User: The target is an NADPH-dependent FMN reductase-like domain-containing protein from Streptosporangiaceae.

Target sequence: MGSGMKIIGIAGSLRRGAYVWRLLEASSWELPAAVDFEIWDGLDRIPPVSDGELPQPVDELCRAVSKADGMLITAPAHSTLPVQLSHALDWLSSPRAGAVLLGKPVGVVTACLRIHEAMWTQTQLRRSLGAAGAVVHGADLAVSSARSRFDATGQLADKEFRGRLRKVLDEVCSPSLARAGGSALFHDH

Starting minibinder: DEEARHERAEEAMRRLAEMRARGDISAQEADWLLDIVLDNDGEETPELLAVYRRVGLPPLRRRRRR

Backbone model:
């Protein structure tokens, strides 16, 4: 039996051809060996937070997150978070979610036209995930969709970015950082 | 010209935000179109141009001055 670590991925777009979907897939190839990676593909079904019975797709999301050892999110950098991603984060922060993100390592990768344009999105993701109790990694990790294209195999051509991504993914997969609660050993980035 | 394309992409994002704020497009449609802008580095795709026509706006690369 390998590490047994399971990482769940969510792309912050409903459009299957989107850069952030391809980025999520490419990012999965940079995960350490023996990590099980699964893309959770139900974001289009997540409604706004509401009272009453927990909607079935929200229950599915909470179960998927609960069973995973960590999470990877890719998101486009706009003036607002994608609607369904925002709804999902609101639910996961809700008391009704059962604290499924508490102490859970979450990697974040943003895609933008110019790198400096990612800051607002990065801040919102860090705040939302942090409020849910997640240990956020790569909150300052961004890639330019204009400068970093995918090659014929689906990998990002930008080797420097891939190196930074790999370091973030190593942190997501490290049990010591998941236990630390923000005062732990630091890895040099 | 790369700078001109990037400027069009920034303007496209602002247009889409304004359309969304006015209710001309839904939040989901705005998200979809913003991803297209991000993917295409300022190139005006048929999808984006169709939305501009629907709301009565010209293509950005043919901007007019009064």
């Amino acid at each position: 039996m390998g590490s047994g670590m399971k990482i769940i991925g969510i792309a912050g777009s409903l459009r299957r051809g989107a850069y952030v979907w391809r980025l999520l897939e490419a990012s999965s190839w940079e995960l350490p060996a023996a990590v099980d990676f699964e893309i959770w593909d139900g974001l289009d079904r997540i409604p706004p937070v509401s009272d009453g019975e927990l909607p079935q797709p929200v229950d599915e999301l909470c179960r998927a997150v609960s069973k995973a050892d960590g999470m990877l999110i890719t998101a486009p950098a706009h003036s607002t978070l994608p609607v369904q991603l925002s709804h999902a984060l609101d639910w996961l922060s809700s008391p009704r979610a059962g604290a499924v993100l508490l102490g859970k390592p979450v990697g974040v990768v943003t895609a933008c036209l110019r790198i400096h344009e990612a800051m607002w999105t990065q801040t919102q993701l860090r705040r939302s995930l942090g409020a849910a109790g997640a240990v956020v990694h790569g909150a300052d990790l961004a890639v330019s969709s204009a400068r970093s294209r995918f090659d014929a195999t689906g990998q990002l051509a930008d080797k420097e970015f891939r190196g930074r991504l790999r370091k973030v993914l190593d942190e997501v997969c490290s049990p010591s950082l998941a236990r630390a609660g923000g005062s732990a050993l630091f890895h040099d980035h | 010209d790369e700078e001109a394309r990037h400027e069009r992409a920034e303007e496209a994002m602002r247009r889409l935000a304004e359309m969304r704020a006015r209710g001309d497009i839904s939040a989901q449609e705005a998200d979809w179109l913003l991803d297209i802008v991000l993917d295409n580095d300022g190139e005006e795709t048929p999808e984006l141009l169709a939305v501009y026509r629907r709301v009565g706006l010209p293509p950005l690369r043919r901007r007019r001055r009064r």

All structures and binding effects here are computed predictions, not measurements.

What does the binder mutation E3Q do to binding?

Reply: Nothing notable; predicted binding holds steady. E3, in the binder's first helix, forms a salt bridge with target R114, whereas neutral glutamine only grazes that arginine. The bridge appears dispensable, and the starting design remains the running best.

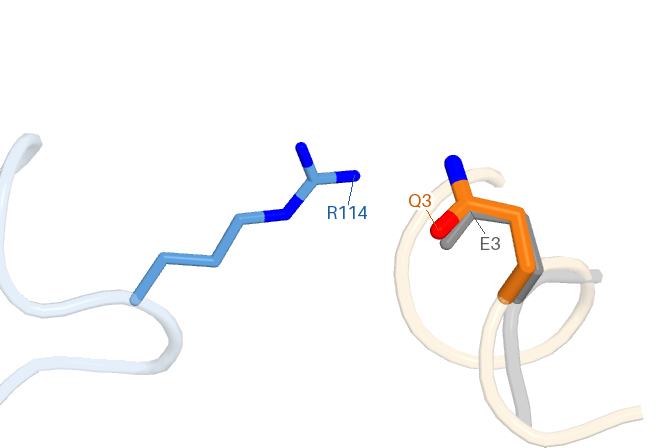
E3Q beside target R114, with the old side chain gray, the new one orange and the target's residues blue. The close-ups each come from a single predicted structure, whose polar contacts are dashed; some don't hold up in repeat predictions, and the text doesn't count them.

User: If the binder carried E3D, would its binding get stronger?

Reply: No, it is predicted to stay about the same, so E3 stays. Aspartate keeps the negative charge but has a shorter reach, and it too loses the bridge to target R114 at little apparent cost.

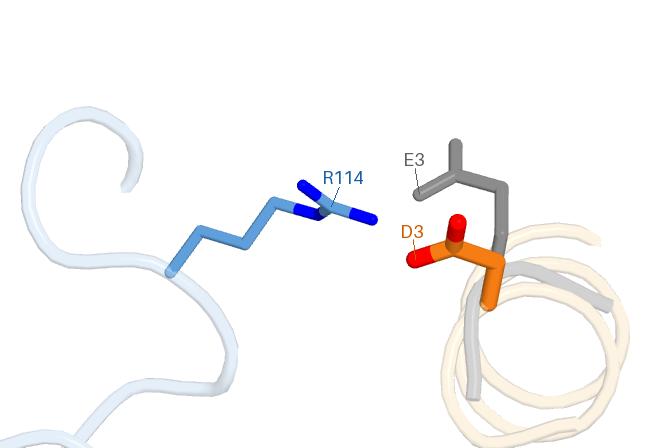
E3D beside target R114.

User: Does D35Q make this a weaker binder?

Reply: Yes, far weaker in the prediction. D35, in the binder's second helix, hydrogen-bonds to target S13. The mutant has no reliably modelled binding position, so its contacts are unknown, but a longer, uncharged side chain may be a poor match for this polar site.

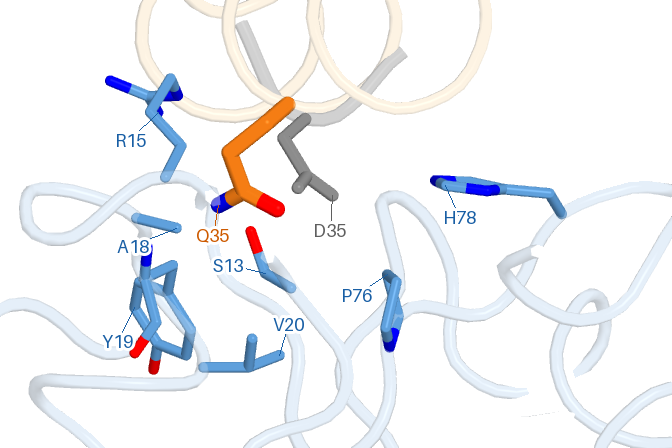
D35Q laid onto the earlier design's pose, near target S13, R15, Y19 and H78.

User: Could L38H boost affinity for the target?

Reply: No, it is expected to reduce binding. L38, in the binder's second helix, nestles against target P76, A111, C112, L113 and S145, with a backbone hydrogen bond to S145. Histidine hydrogen-bonds to S145 and the L113 backbone but no longer packs against P76. Elsewhere, binder Q28 gains a hydrogen bond to target Q84, while binder R20 loses its bond to target T80. The new polar contacts seem not to make up for leucine's fit in a largely nonpolar pocket.

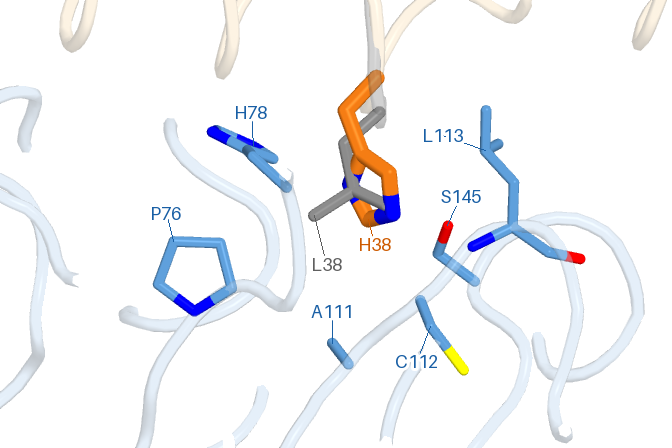
L38H among target P76, A111, C112, L113 and S145.

User: Summarise the binding consequence of H6E.

Reply: Reduced predicted binding. H6, in the binder's first helix, rests against target R114. Glutamate keeps that contact and adds a salt bridge, and binder D41 gains another with target R149. These gains do not explain the decline, though extra negative charge near target E117 might be unfavorable.

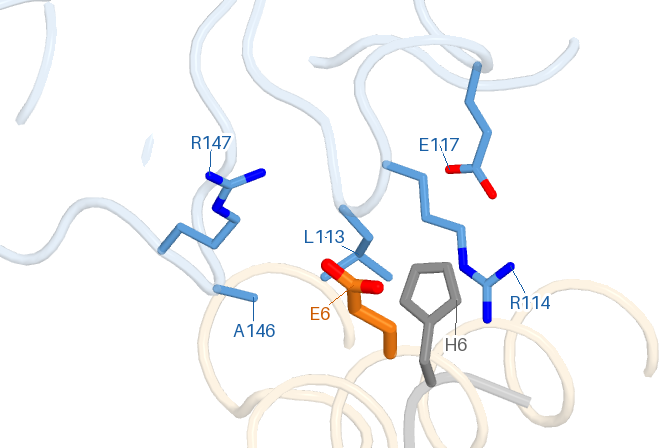
H6E near target L113, R114 and E117.

User: Might a mutant with both Q28Y and D31N be expected to bind more poorly?

Reply: Yes, much poorer binding is expected. Both positions lie in the binder's second helix. Q28 only brushes target V83 and Q84, while D31 packs against target P82 and hydrogen-bonds to the V83 backbone. The mutant cannot be placed with confidence, and this pair alone cannot show which mutation is responsible.

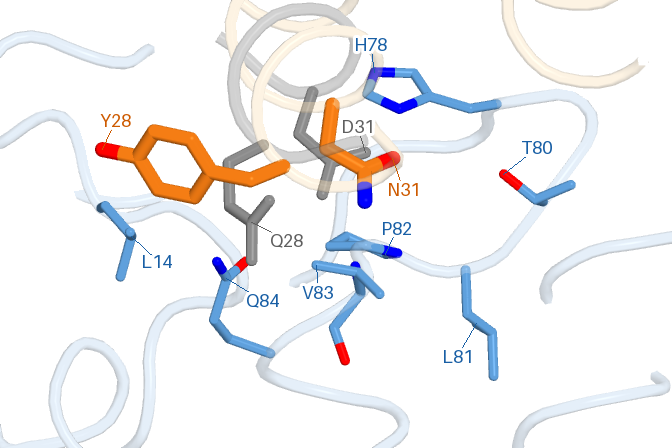
Q28Y and D31N near target P82, V83 and Q84.

User: What does D31K do to binding?

Reply: It greatly weakens predicted binding, leaving no trustworthy bound arrangement. Binder D31 can accept a hydrogen bond from the backbone NH of target V83. Lysine is longer, positively charged and unable to accept that bond, which plausibly explains the loss.

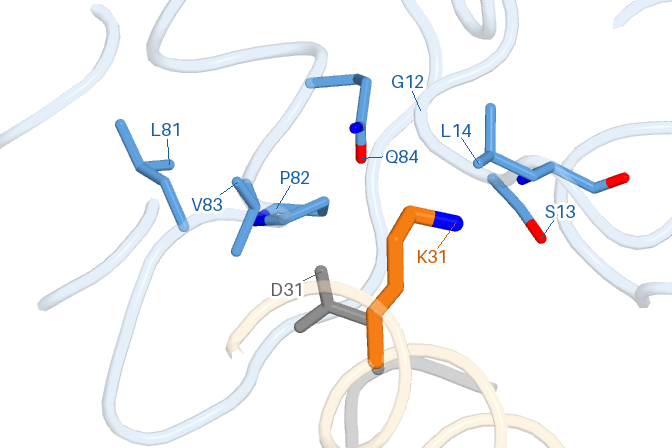
D31K superimposed on the earlier design's pose, near target L14, P82 and V83.

User: If the binder carried Q28F, would it bind more strongly?

Reply: No, predicted binding weakens instead. Phenylalanine packs against target V83 and Q84, which glutamine hardly reaches. The added contact does not account for the result; an aromatic ring may simply fit awkwardly here.

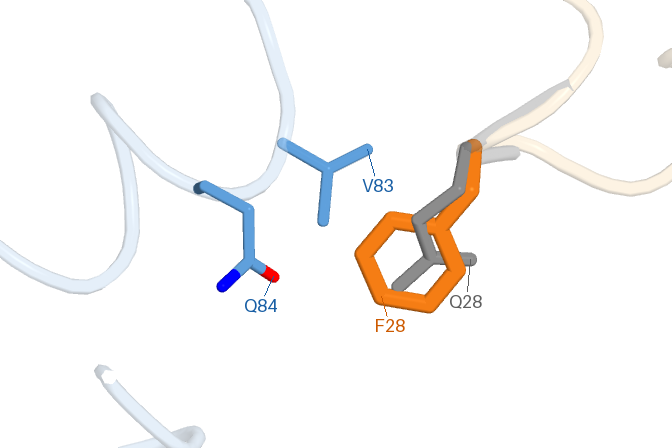
Q28F beside target V83 and Q84.

User: Does D39F make this a weaker binder?

Reply: Yes, it is modelled as weaker. D39, in the binder's second helix, forms a salt bridge with target R15, contacts A18 and hydrogen-bonds to the Y19 backbone. Phenylalanine lies against A18 and Y19 but gives up both polar interactions. That loss seems to outweigh new packing between binder A27 and target V83 and a new bridge between binder E47 and target R15. The starting design is still the running best.

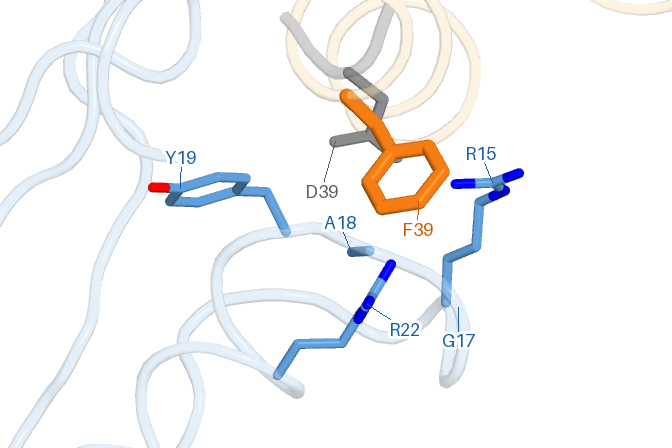
D39F near target R15, A18 and Y19.

User: Could Q28L together with D41G boost affinity?

Reply: Yes, the pair is predicted to boost binding, and this mutant becomes the running best. Binder L28 packs against target Q84, where glutamine makes only glancing contact. In the loop after the binder's second helix, glycine gives up D41's packing against target A146 and just skims L113, while binder D39 gains a backbone hydrogen bond to target R149. Leucine may fit better than phenylalanine, or glycine may let the loop adjust, but neither mutation can be credited alone.

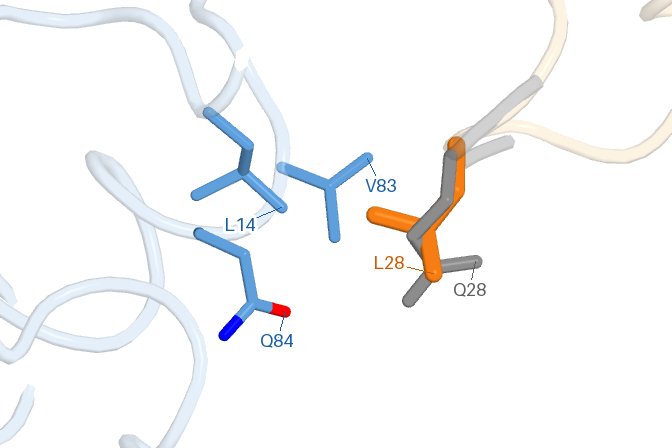
Q28L near target L14, V83 and Q84.

User: Summarise the binding consequence of adding R20I to that design.

Reply: Sharply reduced predicted binding. R20, in the binder's first helix, hydrogen-bonds to target T80. Isoleucine has neither the reach nor the polar group for that bond. This is a possible cause, though the mutant's placement is too uncertain to confirm it.

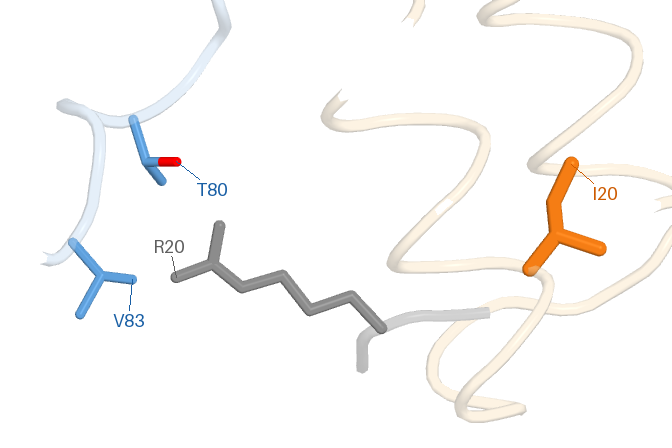
R20I laid onto the earlier design's pose, near target T80 and V83.

User: Might the running best bind more poorly with only D31N added?

Reply: Yes, far poorer binding is expected, with no dependable model of the complex. Asparagine is about the size of aspartate, which suggests that the negative charge matters beside target P82 and the V83 backbone. D31N could therefore explain the result of the Q28Y and D31N mutant, although the background differs.

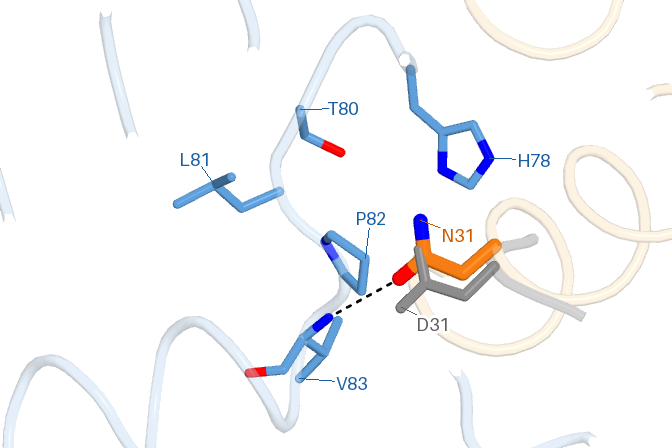
D31N near target H78, P82 and V83.

User: What does E7K do to binding?

Reply: It strengthens predicted binding, so it joins Q28L and D41G in the running best. E7, in the binder's first helix, has only marginal contact with target R114, and lysine makes no lasting contact with the target. Farther away, binder A27 now packs against target V83. The local contacts do not explain the gain, which may come indirectly through charge balance or helix positioning.

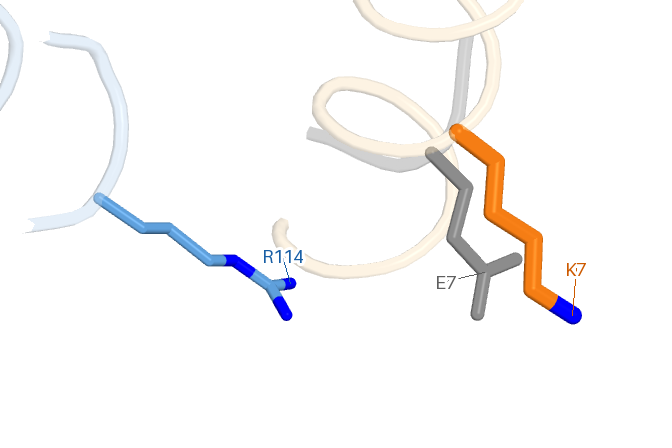
E7K beside target R114.

User: If the binder also carried D31S and L38K, would its binding get stronger?

Reply: No, it is predicted to become much weaker, with no clear binding position. Serine removes the binder's carboxylate beside target V83, and lysine brings a charge to the pocket around target P76, A111 and L113. Either could be harmful, given the earlier mutants at these positions, but their effects cannot be separated.

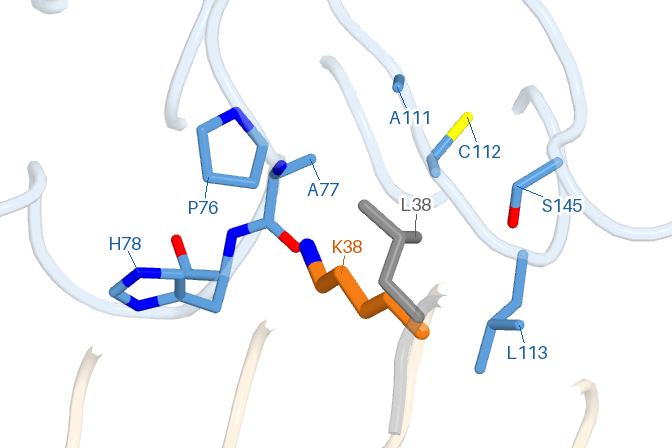
L38K superimposed on the earlier design's pose, among target P76, A111, C112, L113 and S145.

User: Does E10F make this a weaker binder?

Reply: Yes, it is computed to be far weaker, and the mutant cannot be reliably positioned. In the running best, E10 of the binder's first helix lies near the like-charged target E117, so removing its charge might look helpful. That contact does not explain the outcome. E10 does form a salt bridge with target R114 in the starting design, hinting at a polar role that phenylalanine cannot fill.

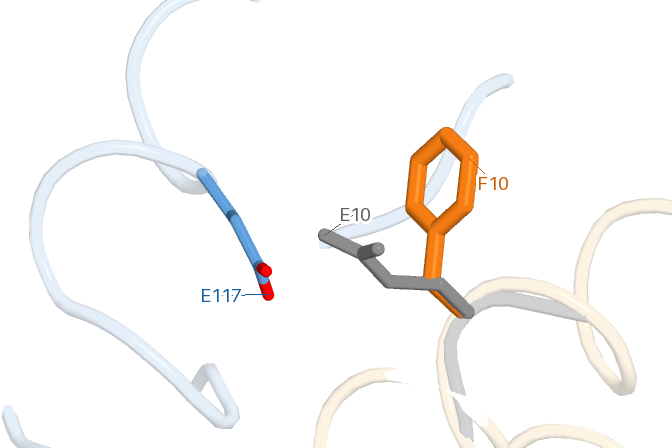
E10F laid onto the earlier design's pose, beside target E117.

User: Might the H6I mutant be expected to bind more poorly?

Reply: No; it is expected to bind better, and H6I is kept. In the running best, binder H6 packs against target L113 and R114 and hydrogen-bonds to R114 and E117. Isoleucine gives up those bonds and sits against target R114 and A146. Elsewhere, binder E10 gains packing against target E117, binder W32 meets target L14, and binder E47 forms a salt bridge with target R15. Together with H6E, this suggests that nonpolar packing suits the position better than polar pairing.

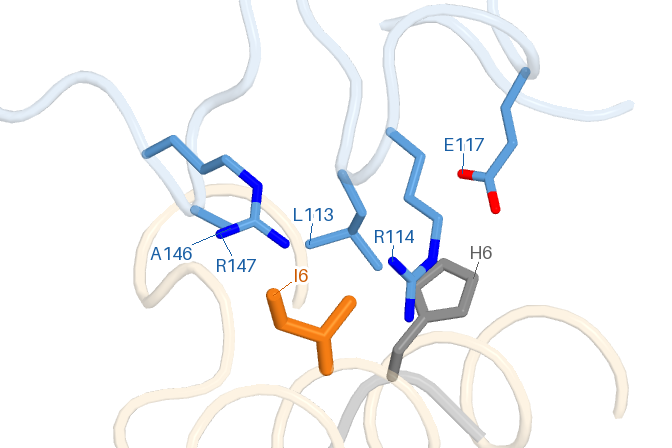
H6I near target L113, R114, E117 and A146.

User: Which design is best overall?

Reply: The one carrying H6I, E7K, Q28L and D41G. It is predicted to bind far better than the starting design, with a confidently modelled interface.

Final sequence: DEEARIKRAEEAMRRLAEMRARGDISALEADWLLDIVLDNGGEETPELLAVYRRVGLPPLRRRRRR

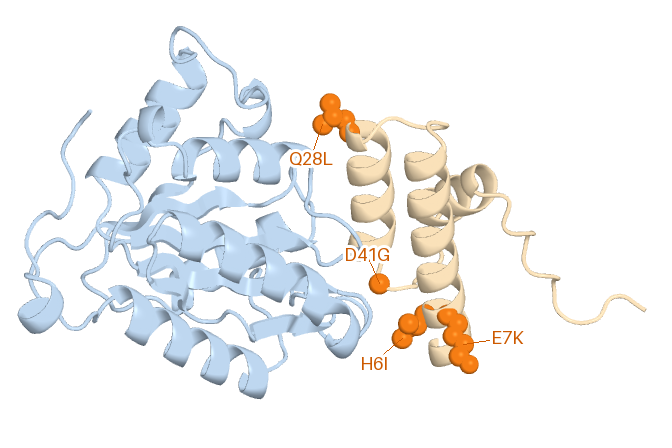
The whole final complex, with the target pale blue, the binder pale orange and the side chains that differ from the start as orange spheres.

User: What does this target want from a binder?

Reply: The predictions favor short, acidic side chains along the binder's second helix: D31 at the backbone of target V83, D35 at target S13, and D39 at target R15 and Y19. They also favor leucine at binder position 38, in the target pocket around P76, A111 and L113.

In the binder's first helix, they favor nonpolar I6 against target R114 and A146, acidic E10 near target R114, and the long hydrogen-bond donor R20 at target T80. Lysine is preferred to glutamate at binder position 7 despite making no steady contact, while position 3 tolerates losing its salt bridge. Binder L28 and G41 are supported only as a pair.

The predictions argue against replacing those three aspartates, even with asparagine at 31, against polar or charged side chains at 38, and against glutamate at 6 or phenylalanine at 10 or 28. An added salt bridge or packing contact does not by itself mean stronger predicted binding.